The target is a cell wall-binding protein from Micromonospora, possibly a single domain of it.

Target sequence: MSGVSLTLHAMTTWLYAYDGGKPFAWTSDGRDYWIVGGSTWWARRDGKWLYSPRGRVVGYFDGQTVYDSDTHRPAYFVG

Starting nanobody, numbered sequentially along the chain: QVQLVESGGGLVQAGDSLRLSCAASGLTSRVKALGWFRQAPGREREFVASIDLDTGITYGTDSVKGRFAISRDNAKNTMYLQMNSLKPEDTAVYYCAAGEYRGDFLTFDYWGQGTQVTVSS

In silico complex, binder last:
């Protein structure tokens, strides 16, 4: 990718629904996650935790899996 | 009812500065954020920066951190994006957007027409 700085080349990481494998959200900075379509800020990552824009924990990482914070079941996986 | 009008775009050289303005009108109490997005040719529209209207806390994507600053003049219902040290990769149409919470999540439902920023090397 010619002409783009290293910071602009931060890898885009996708989260896919655990069931069915459809794309759910993405991040370009490893911090802010946007729902597919790019108009909805879903969560901000701090450590293993994912916080909604209102500051509520909505999920957490364990390896390449994101667990739903309410059910503690796998919700998404890193693709 | 919500109307967002961008201005301040143009053609500049790398290293130059530009200040974008977003005149907002018709904002209801449900609108909780104003922000800037940009879209380069052939790419998805991406978030640039936003400001929470209740707290004043600002957010910005890492690629513009330290170079771009979002601010707001409450008296004029105007949001600004100060863009310094512009690079060719900043070339895009810049959109002002307004967001409401949908549950715990912030959705930007209102969009301006966009203003072109072109940075030549």
């Amino acid at each position: 990718m010619s002409g783009v700085s290293l910071t602009l080349h931060a890898m885009t990481t996708w989260l896919y629904a655990y069931d069915g494998g459809k794309p759910f959200a993405w991040t370009s900075d490893g911090r802010d996650y946007w729902i597919v379509g790019g108009s909805t800020w879903w969560a901000r990552r701090d450590g293993k935790w994912l916080y909604s824009p209102r500051g509520r924990v909505v999920g957490y990482f364990d390896g390449q899996t994101v667990y739903d914070s309410d059910t503690h079941r796998p919700a998404y996986f890193v693709g | 009812q919500v109307q967002l009008v961008e201005s301040g775009g143009g053609l500049v050289q790398a290293g130059d500065s530009l200040r974008l303005s977003c005149a907002a009108s018709g904002l209801t109490s449900r609108v909780k954020a104003l922000g800037w997005f940009r879209q380069a040719p052939g790419r998805e529209r991406e978030f640039v920066a936003s400001i929470d209207l209740d707290t004043g806390i600002t957010y910005g994507t890492d690629s513009v951190k330290g170079r771009f600053a979002i601010s707001r003049d409450n008296a004029k219902n105007t949001m600004y994006l100060q863009m310094n040290s512009l690079k060719p990769e900043d070339t895009a149409v810049y959109y002002c957007a307004a967001g409401e919470y949908r549950g715990d999540f912030l959705t930007f439902d209102y969009w301006g027409q966009g203003t072109q920023v072109t940075v030549s090397s």

Every structure and outcome here is computed rather than measured.

Q: Consider G103Y/D104M in the nanobody's CDR3. Gly103 grazes target Arg54, and Asp104 forms a salt bridge with target Arg56. Is predicted binding raised, lowered or preserved?

A: Lowered, so the starting design remains the baseline. Tyr103 only brushes Arg56, while Met104 lies against target Ser52, Arg56 and Val58. Nanobody Asp52, Asp54 and Tyr101 gain polar contacts with Arg54, but these apparently cannot offset the added bulk or lost bridge.

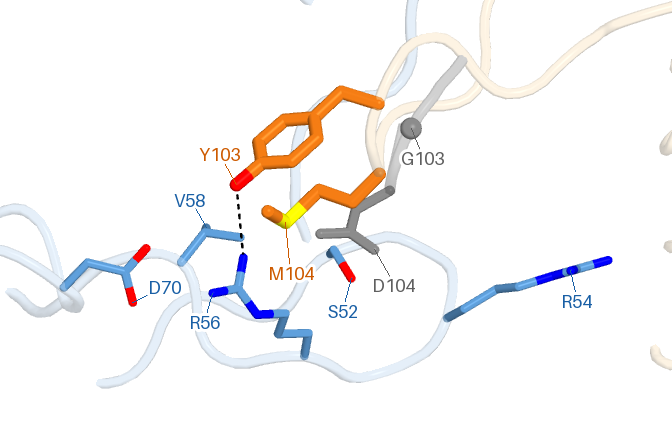
G103Y/D104M near target Ser52, Arg54, Arg56 and Val58, with old side chains gray, new ones orange and target residues blue. Dashes in these pictures mark polar contacts in a single prediction; the text follows the consensus of the predictions, so the two can differ.

Q: CDR3's Phe105 rests on target Trp42 and Ser52. How does F105S change predicted affinity?

A: Probably raises it, and this candidate becomes the baseline. Ser105 lightly touches target Ile35 and Thr40 through Trp42, plus Pro53, and nanobody Asp104 now reaches Ser52. A smaller side chain may let the loop settle better.

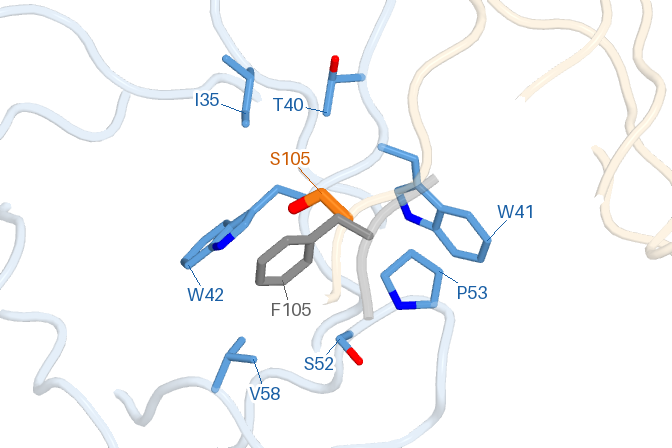
F105S near target Ile35, Trp42, Ser52 and Pro53.

Q: Ser105 makes only light contacts. Nanobody Leu106 and Phe108 cover target Trp41 and Trp34 and form backbone hydrogen bonds with Trp41 and Ser39, respectively. With S105L/L106Q/F108Q, is modelled binding tightened or loosened?

A: Greatly loosened, by the look of it. No reliable bound arrangement emerges. Polar glutamines are probably poor substitutes for hydrophobic side chains against tryptophan rings, though Leu105 may share the blame.

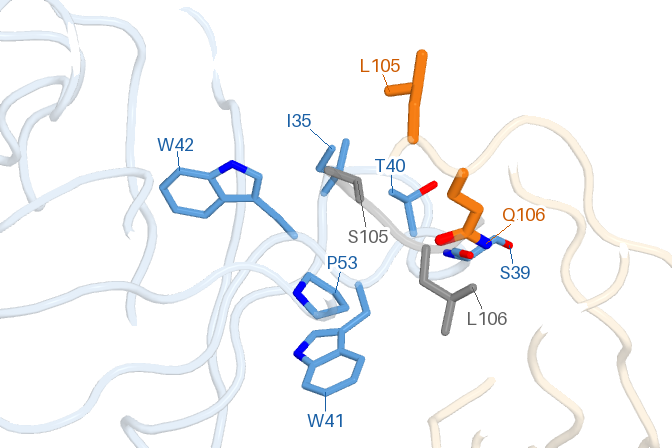
S105L and L106Q laid onto the baseline's pose, near target Thr40, Trp41 and Trp42.

Q: Asp104 contacts target Ser52 and Arg56, and Ser105 skims the Trp42 region. Is the D104N/S105N variant predicted to bind more tightly than the baseline?

A: No, far less tightly. Asn104 keeps only Ser52, and Asn105 presses on target Thr40 and Trp42. Losing Arg56 while enlarging position 105 may explain the drop.

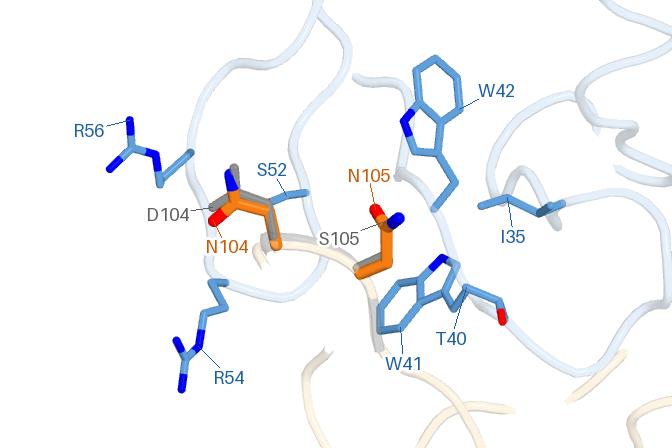
D104N/S105N near target Thr40, Trp42, Ser52 and Arg56.

Q: Consider Y101D/D104Q/S105K. CDR3's Tyr101 lies on target Pro53 and Arg54, Asp104 pairs with Arg56, and Ser105 sits lightly by Trp42. Does predicted binding rise, fall or hold?

A: It falls. Nanobody Asp101, Asp52 and Asp54 all form salt bridges with target Arg54, Gln104 hydrogen-bonds to target Ser52, and Lys105 meets Ile35, Thr40 and Trp42. The extra charge pairs may not repay removing a ring and crowding position 105.

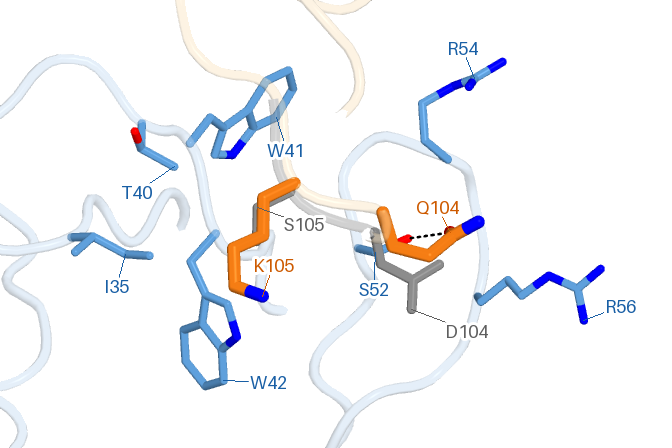
D104Q and S105K near target Trp42, Ser52, Arg54 and Arg56.

Q: Asp104 pairs with target Arg56, Ser105 skims Trp42, and Phe108 covers Trp34. How does D104H/S105F/F108Y change expected affinity?

A: Probably lowers it sharply. His104 hydrogen-bonds to Arg56, Phe105 regains its original contacts, and Tyr108 keeps those of phenylalanine. Undoing the helpful F105S swap likely contributes.

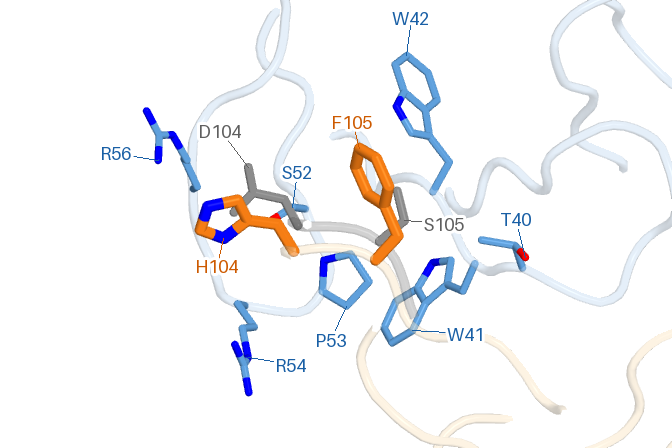
D104H and S105F near target Trp42, Ser52 and Arg56.

Q: CDR2's Tyr59 lies against target Trp41 and Arg44, and Gly103 grazes Arg54. With Y59L/G103D, is predicted binding tightened or loosened?

A: Loosened, it seems. Leu59 keeps Trp41 but loses Arg44, and Asp103 forms no salt bridge to compensate. Giving up glycine's flexibility could also hurt.

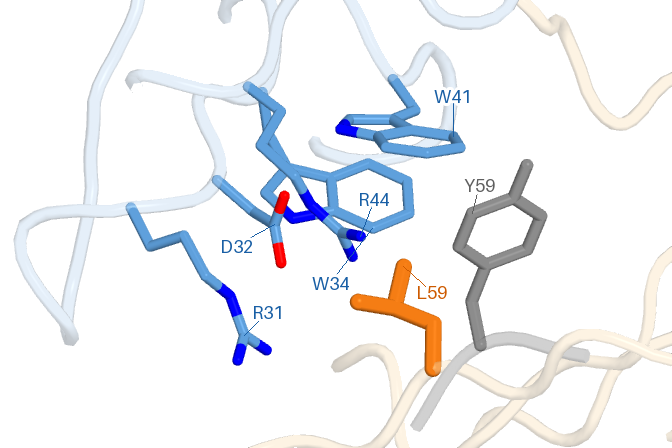
Y59L near target Trp41 and Arg44.

Q: Y59E alone replaces that ring on target Trp41 and Arg44. Is this variant predicted to bind more tightly than the baseline?

A: No, about as tightly, and the swap is not kept. Glu59 forms a salt bridge with Arg44 but loses Trp41 and approaches the like-charged target Asp32. Gain and losses plausibly cancel.

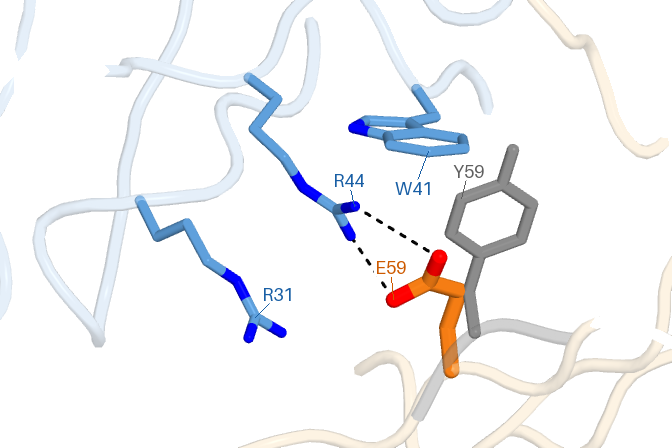
Y59E near target Arg31, Trp41 and Arg44.

Q: Consider Y59M/Y101D, replacing the tyrosines on target Trp41 and Arg44 and on Pro53 and Arg54. Does this raise, lower or preserve modelled binding?

A: Lowers it greatly. Met59 keeps both partners, but Asp101 hardly reaches Arg54, which pairs with nanobody Asp52 and Asp54. Both candidates with Asp101 fare worse, suggesting that a ring suits this position, though neither isolates the swap.

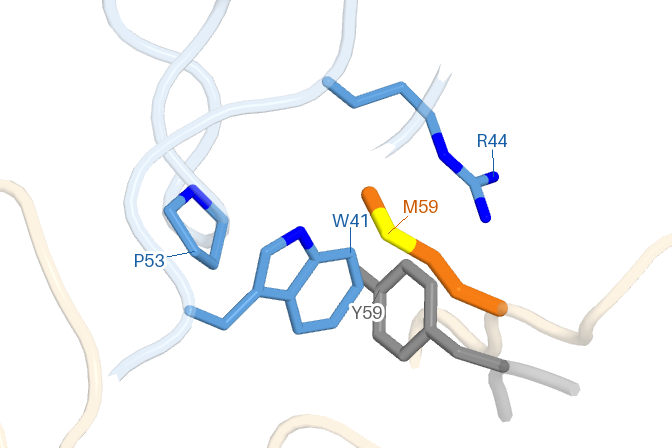
Y59M near target Trp41, Arg44 and Pro53.

Q: Ser105 only brushes target Thr40, Trp42 and their neighbors. How does S105L alone change predicted affinity?

A: Probably lowers it. Leu105 sits against Thr40 and Trp42, yet closer contact brings no benefit. As with phenylalanine, its bulk may keep the loop from settling.

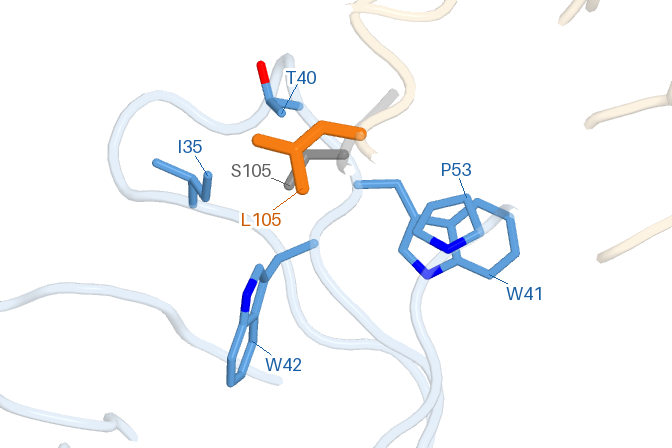
S105L near target Ile35, Thr40 and Trp42.

Q: Tyr101 lies on target Pro53 and Arg54, CDR3's Arg102 has no lasting target contact, and Asp104 pairs with Arg56. With Y101F/R102V/D104T, is predicted binding tightened or loosened?

A: Tightened, by the look of it, making this the baseline. Phe101 stays on Arg54, Val102 has no steady partner, and Thr104 only grazes the Arg56 region, so that salt bridge is dispensable here. Nanobody Asp52 and Asp54 pair with target Arg54, and framework Arg45 hydrogen-bonds to target Ser39. Removing Arg102 might ease repulsion from the target's arginines, but no single swap can be credited.

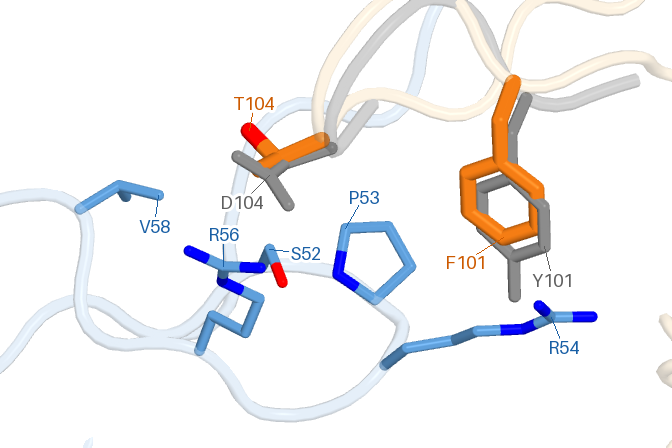
Y101F and D104T near target Ser52, Pro53, Arg54 and Arg56.

Q: CDR2's Asp52 pairs with target Arg54, Ser105 skims Trp42, and Leu106 rests on Trp41 and Pro53. Is the D52E/S105Y/L106D variant expected to bind more tightly than the baseline?

A: No, far less tightly, with no dependable placement on the target. Likely causes include a large ring at 105 and a charge facing hydrophobic surface at 106.

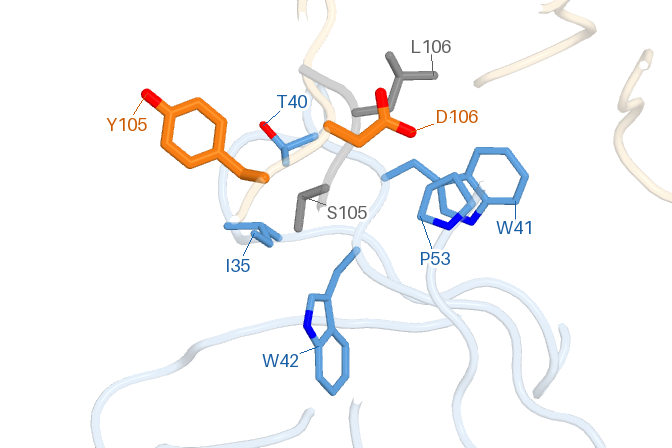
S105Y and L106D laid onto the baseline's pose, near target Trp41, Trp42 and Pro53.

Q: Consider T107E/F108A. CDR3's Thr107 hydrogen-bonds to target Thr40, and Phe108 covers Trp34. Is predicted binding raised, lowered or preserved?

A: Lowered greatly, and the complex cannot be modelled with confidence. Alanine probably leaves Trp34 poorly covered, although the new charge at 107 may also matter.

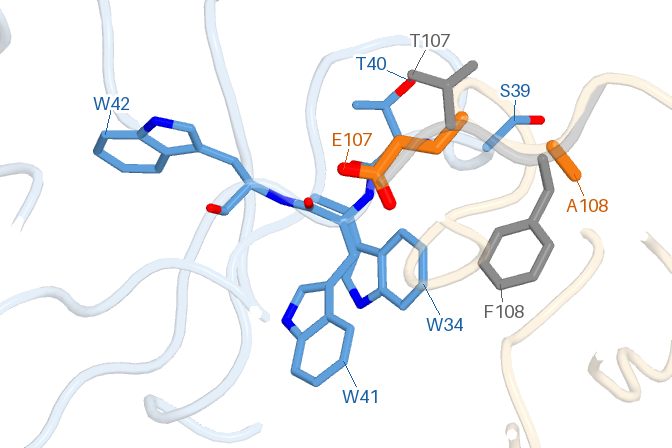
T107E/F108A laid onto the baseline's pose, near target Trp34, Ser39 and Thr40.

Q: Tyr59 now hydrogen-bonds to target Asp32 besides touching Trp41 and Arg44. Phe101 lies on Arg54, and Thr104 grazes Arg56. How does Y59F/F101Y/T104D change predicted affinity?

A: Probably lowers it sharply. Asp104 regains its salt bridge and Tyr101 stays on Arg54, but Phe59 loses Asp32 and nanobody Asp52 releases Arg54. Both the missing hydroxyl at 59 and the reversal of two kept swaps may contribute.

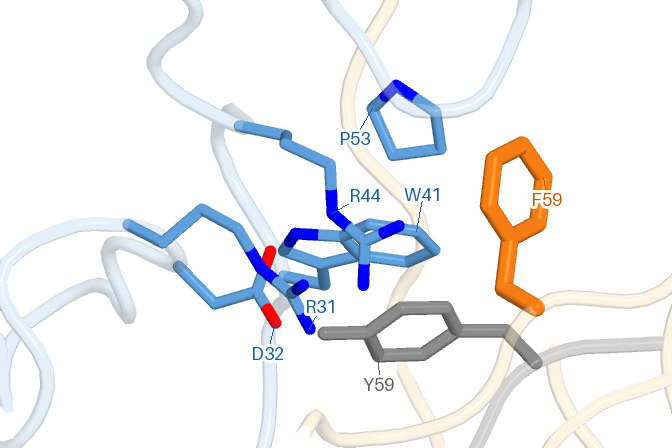
Y59F near target Asp32, Trp41 and Arg44.

Q: Thr107 hydrogen-bonds to target Thr40, while CDR3's Asp109 has no steady partner. With T107H/D109K, is modelled binding tightened or loosened?

A: Tightened, apparently, and both swaps join the baseline. His107 keeps the hydrogen bond and adds packing against Thr40, while nanobody Gly60 regains a backbone hydrogen bond to target Arg31. The added packing may help. Lys109 makes no lasting contact, so any contribution from it is unexplained.

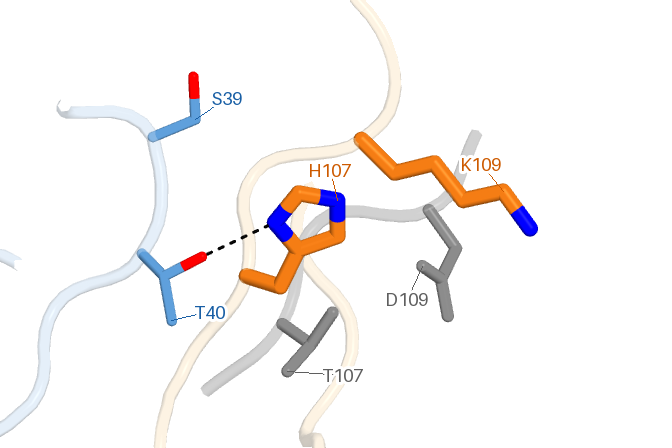
T107H/D109K near target Ser39 and Thr40.

Q: His107 both hydrogen-bonds to and rests on target Thr40. Is the H107L variant predicted to bind more tightly than the baseline?

A: No, about as tightly, so histidine stays. Leu107 gives up the hydrogen bond but lies against target Ser39 and Thr40, suggesting that packing can substitute for it.

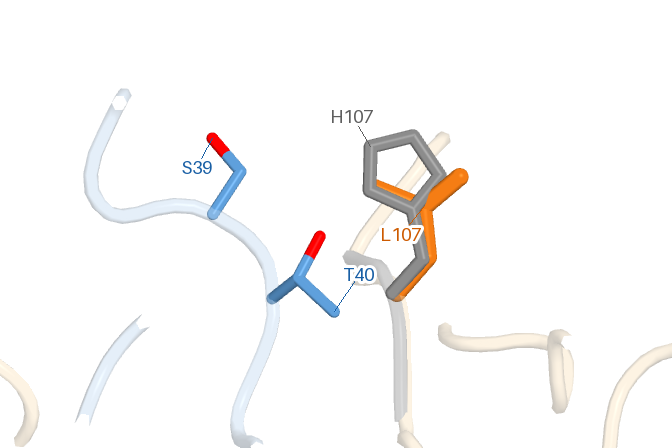
H107L near target Ser39 and Thr40.

Q: Consider S105P, where serine lightly touches target Trp42 and its neighbors. Does it raise, lower or preserve predicted binding?

A: Preserves it, and serine stays. Pro105 rests on Trp42, and nanobody Thr104 settles against target Ser52. Proline is probably compact enough to fit where leucine and phenylalanine do less well.

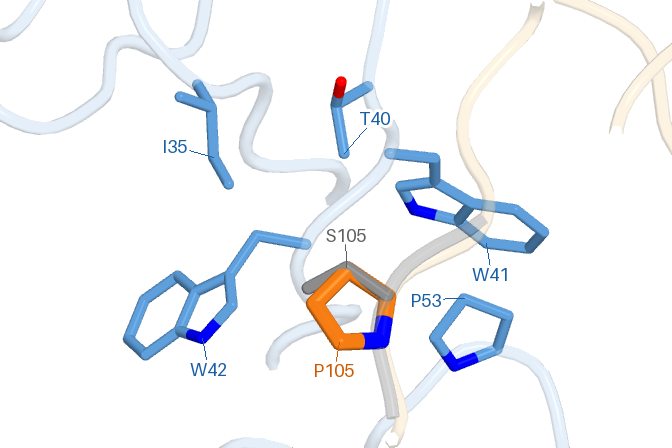
S105P near target Thr40, Trp41 and Trp42.

The best design carries Y101F/R102V/D104T/F105S/T107H/D109K and is predicted to bind far better than the start, with a confidently modelled interface.

Final sequence: QVQLVESGGGLVQAGDSLRLSCAASGLTSRVKALGWFRQAPGREREFVASIDLDTGITYGTDSVKGRFAISRDNAKNTMYLQMNSLKPEDTAVYYCAAGEFVGTSLHFKYWGQGTQVTVSS

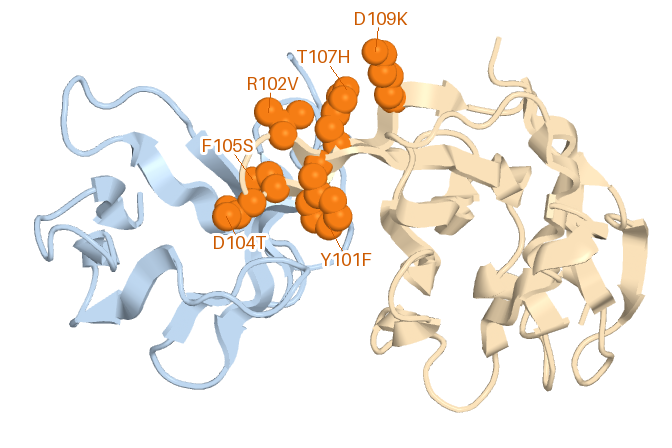
The final complex, with the target pale blue, the nanobody pale orange and side chains that differ from the start as orange spheres.

For this target, the predictions favor hydrophobic cover for two tryptophans: nanobody Phe37, Phe47 and Phe108 on target Trp34, and Leu106 and Tyr59 on target Trp41. The backbone at 106 and 108 also hydrogen-bonds to target Trp41 and Ser39. Around this core, the favored design places Phe101, Asp52 and Asp54 against target Arg54, and Asp62 against target Arg31.

Position 105 does best with a compact residue such as serine or proline. Position 107 accepts histidine or leucine against target Thr40, 59 tolerates glutamate beside target Arg44, and 104 can be threonine, with no salt bridge. The predictions argue against bulk at 105 and, from combined swaps only, against aspartate at 101, replacing Gly103, and polar or tiny side chains at 106 and 108.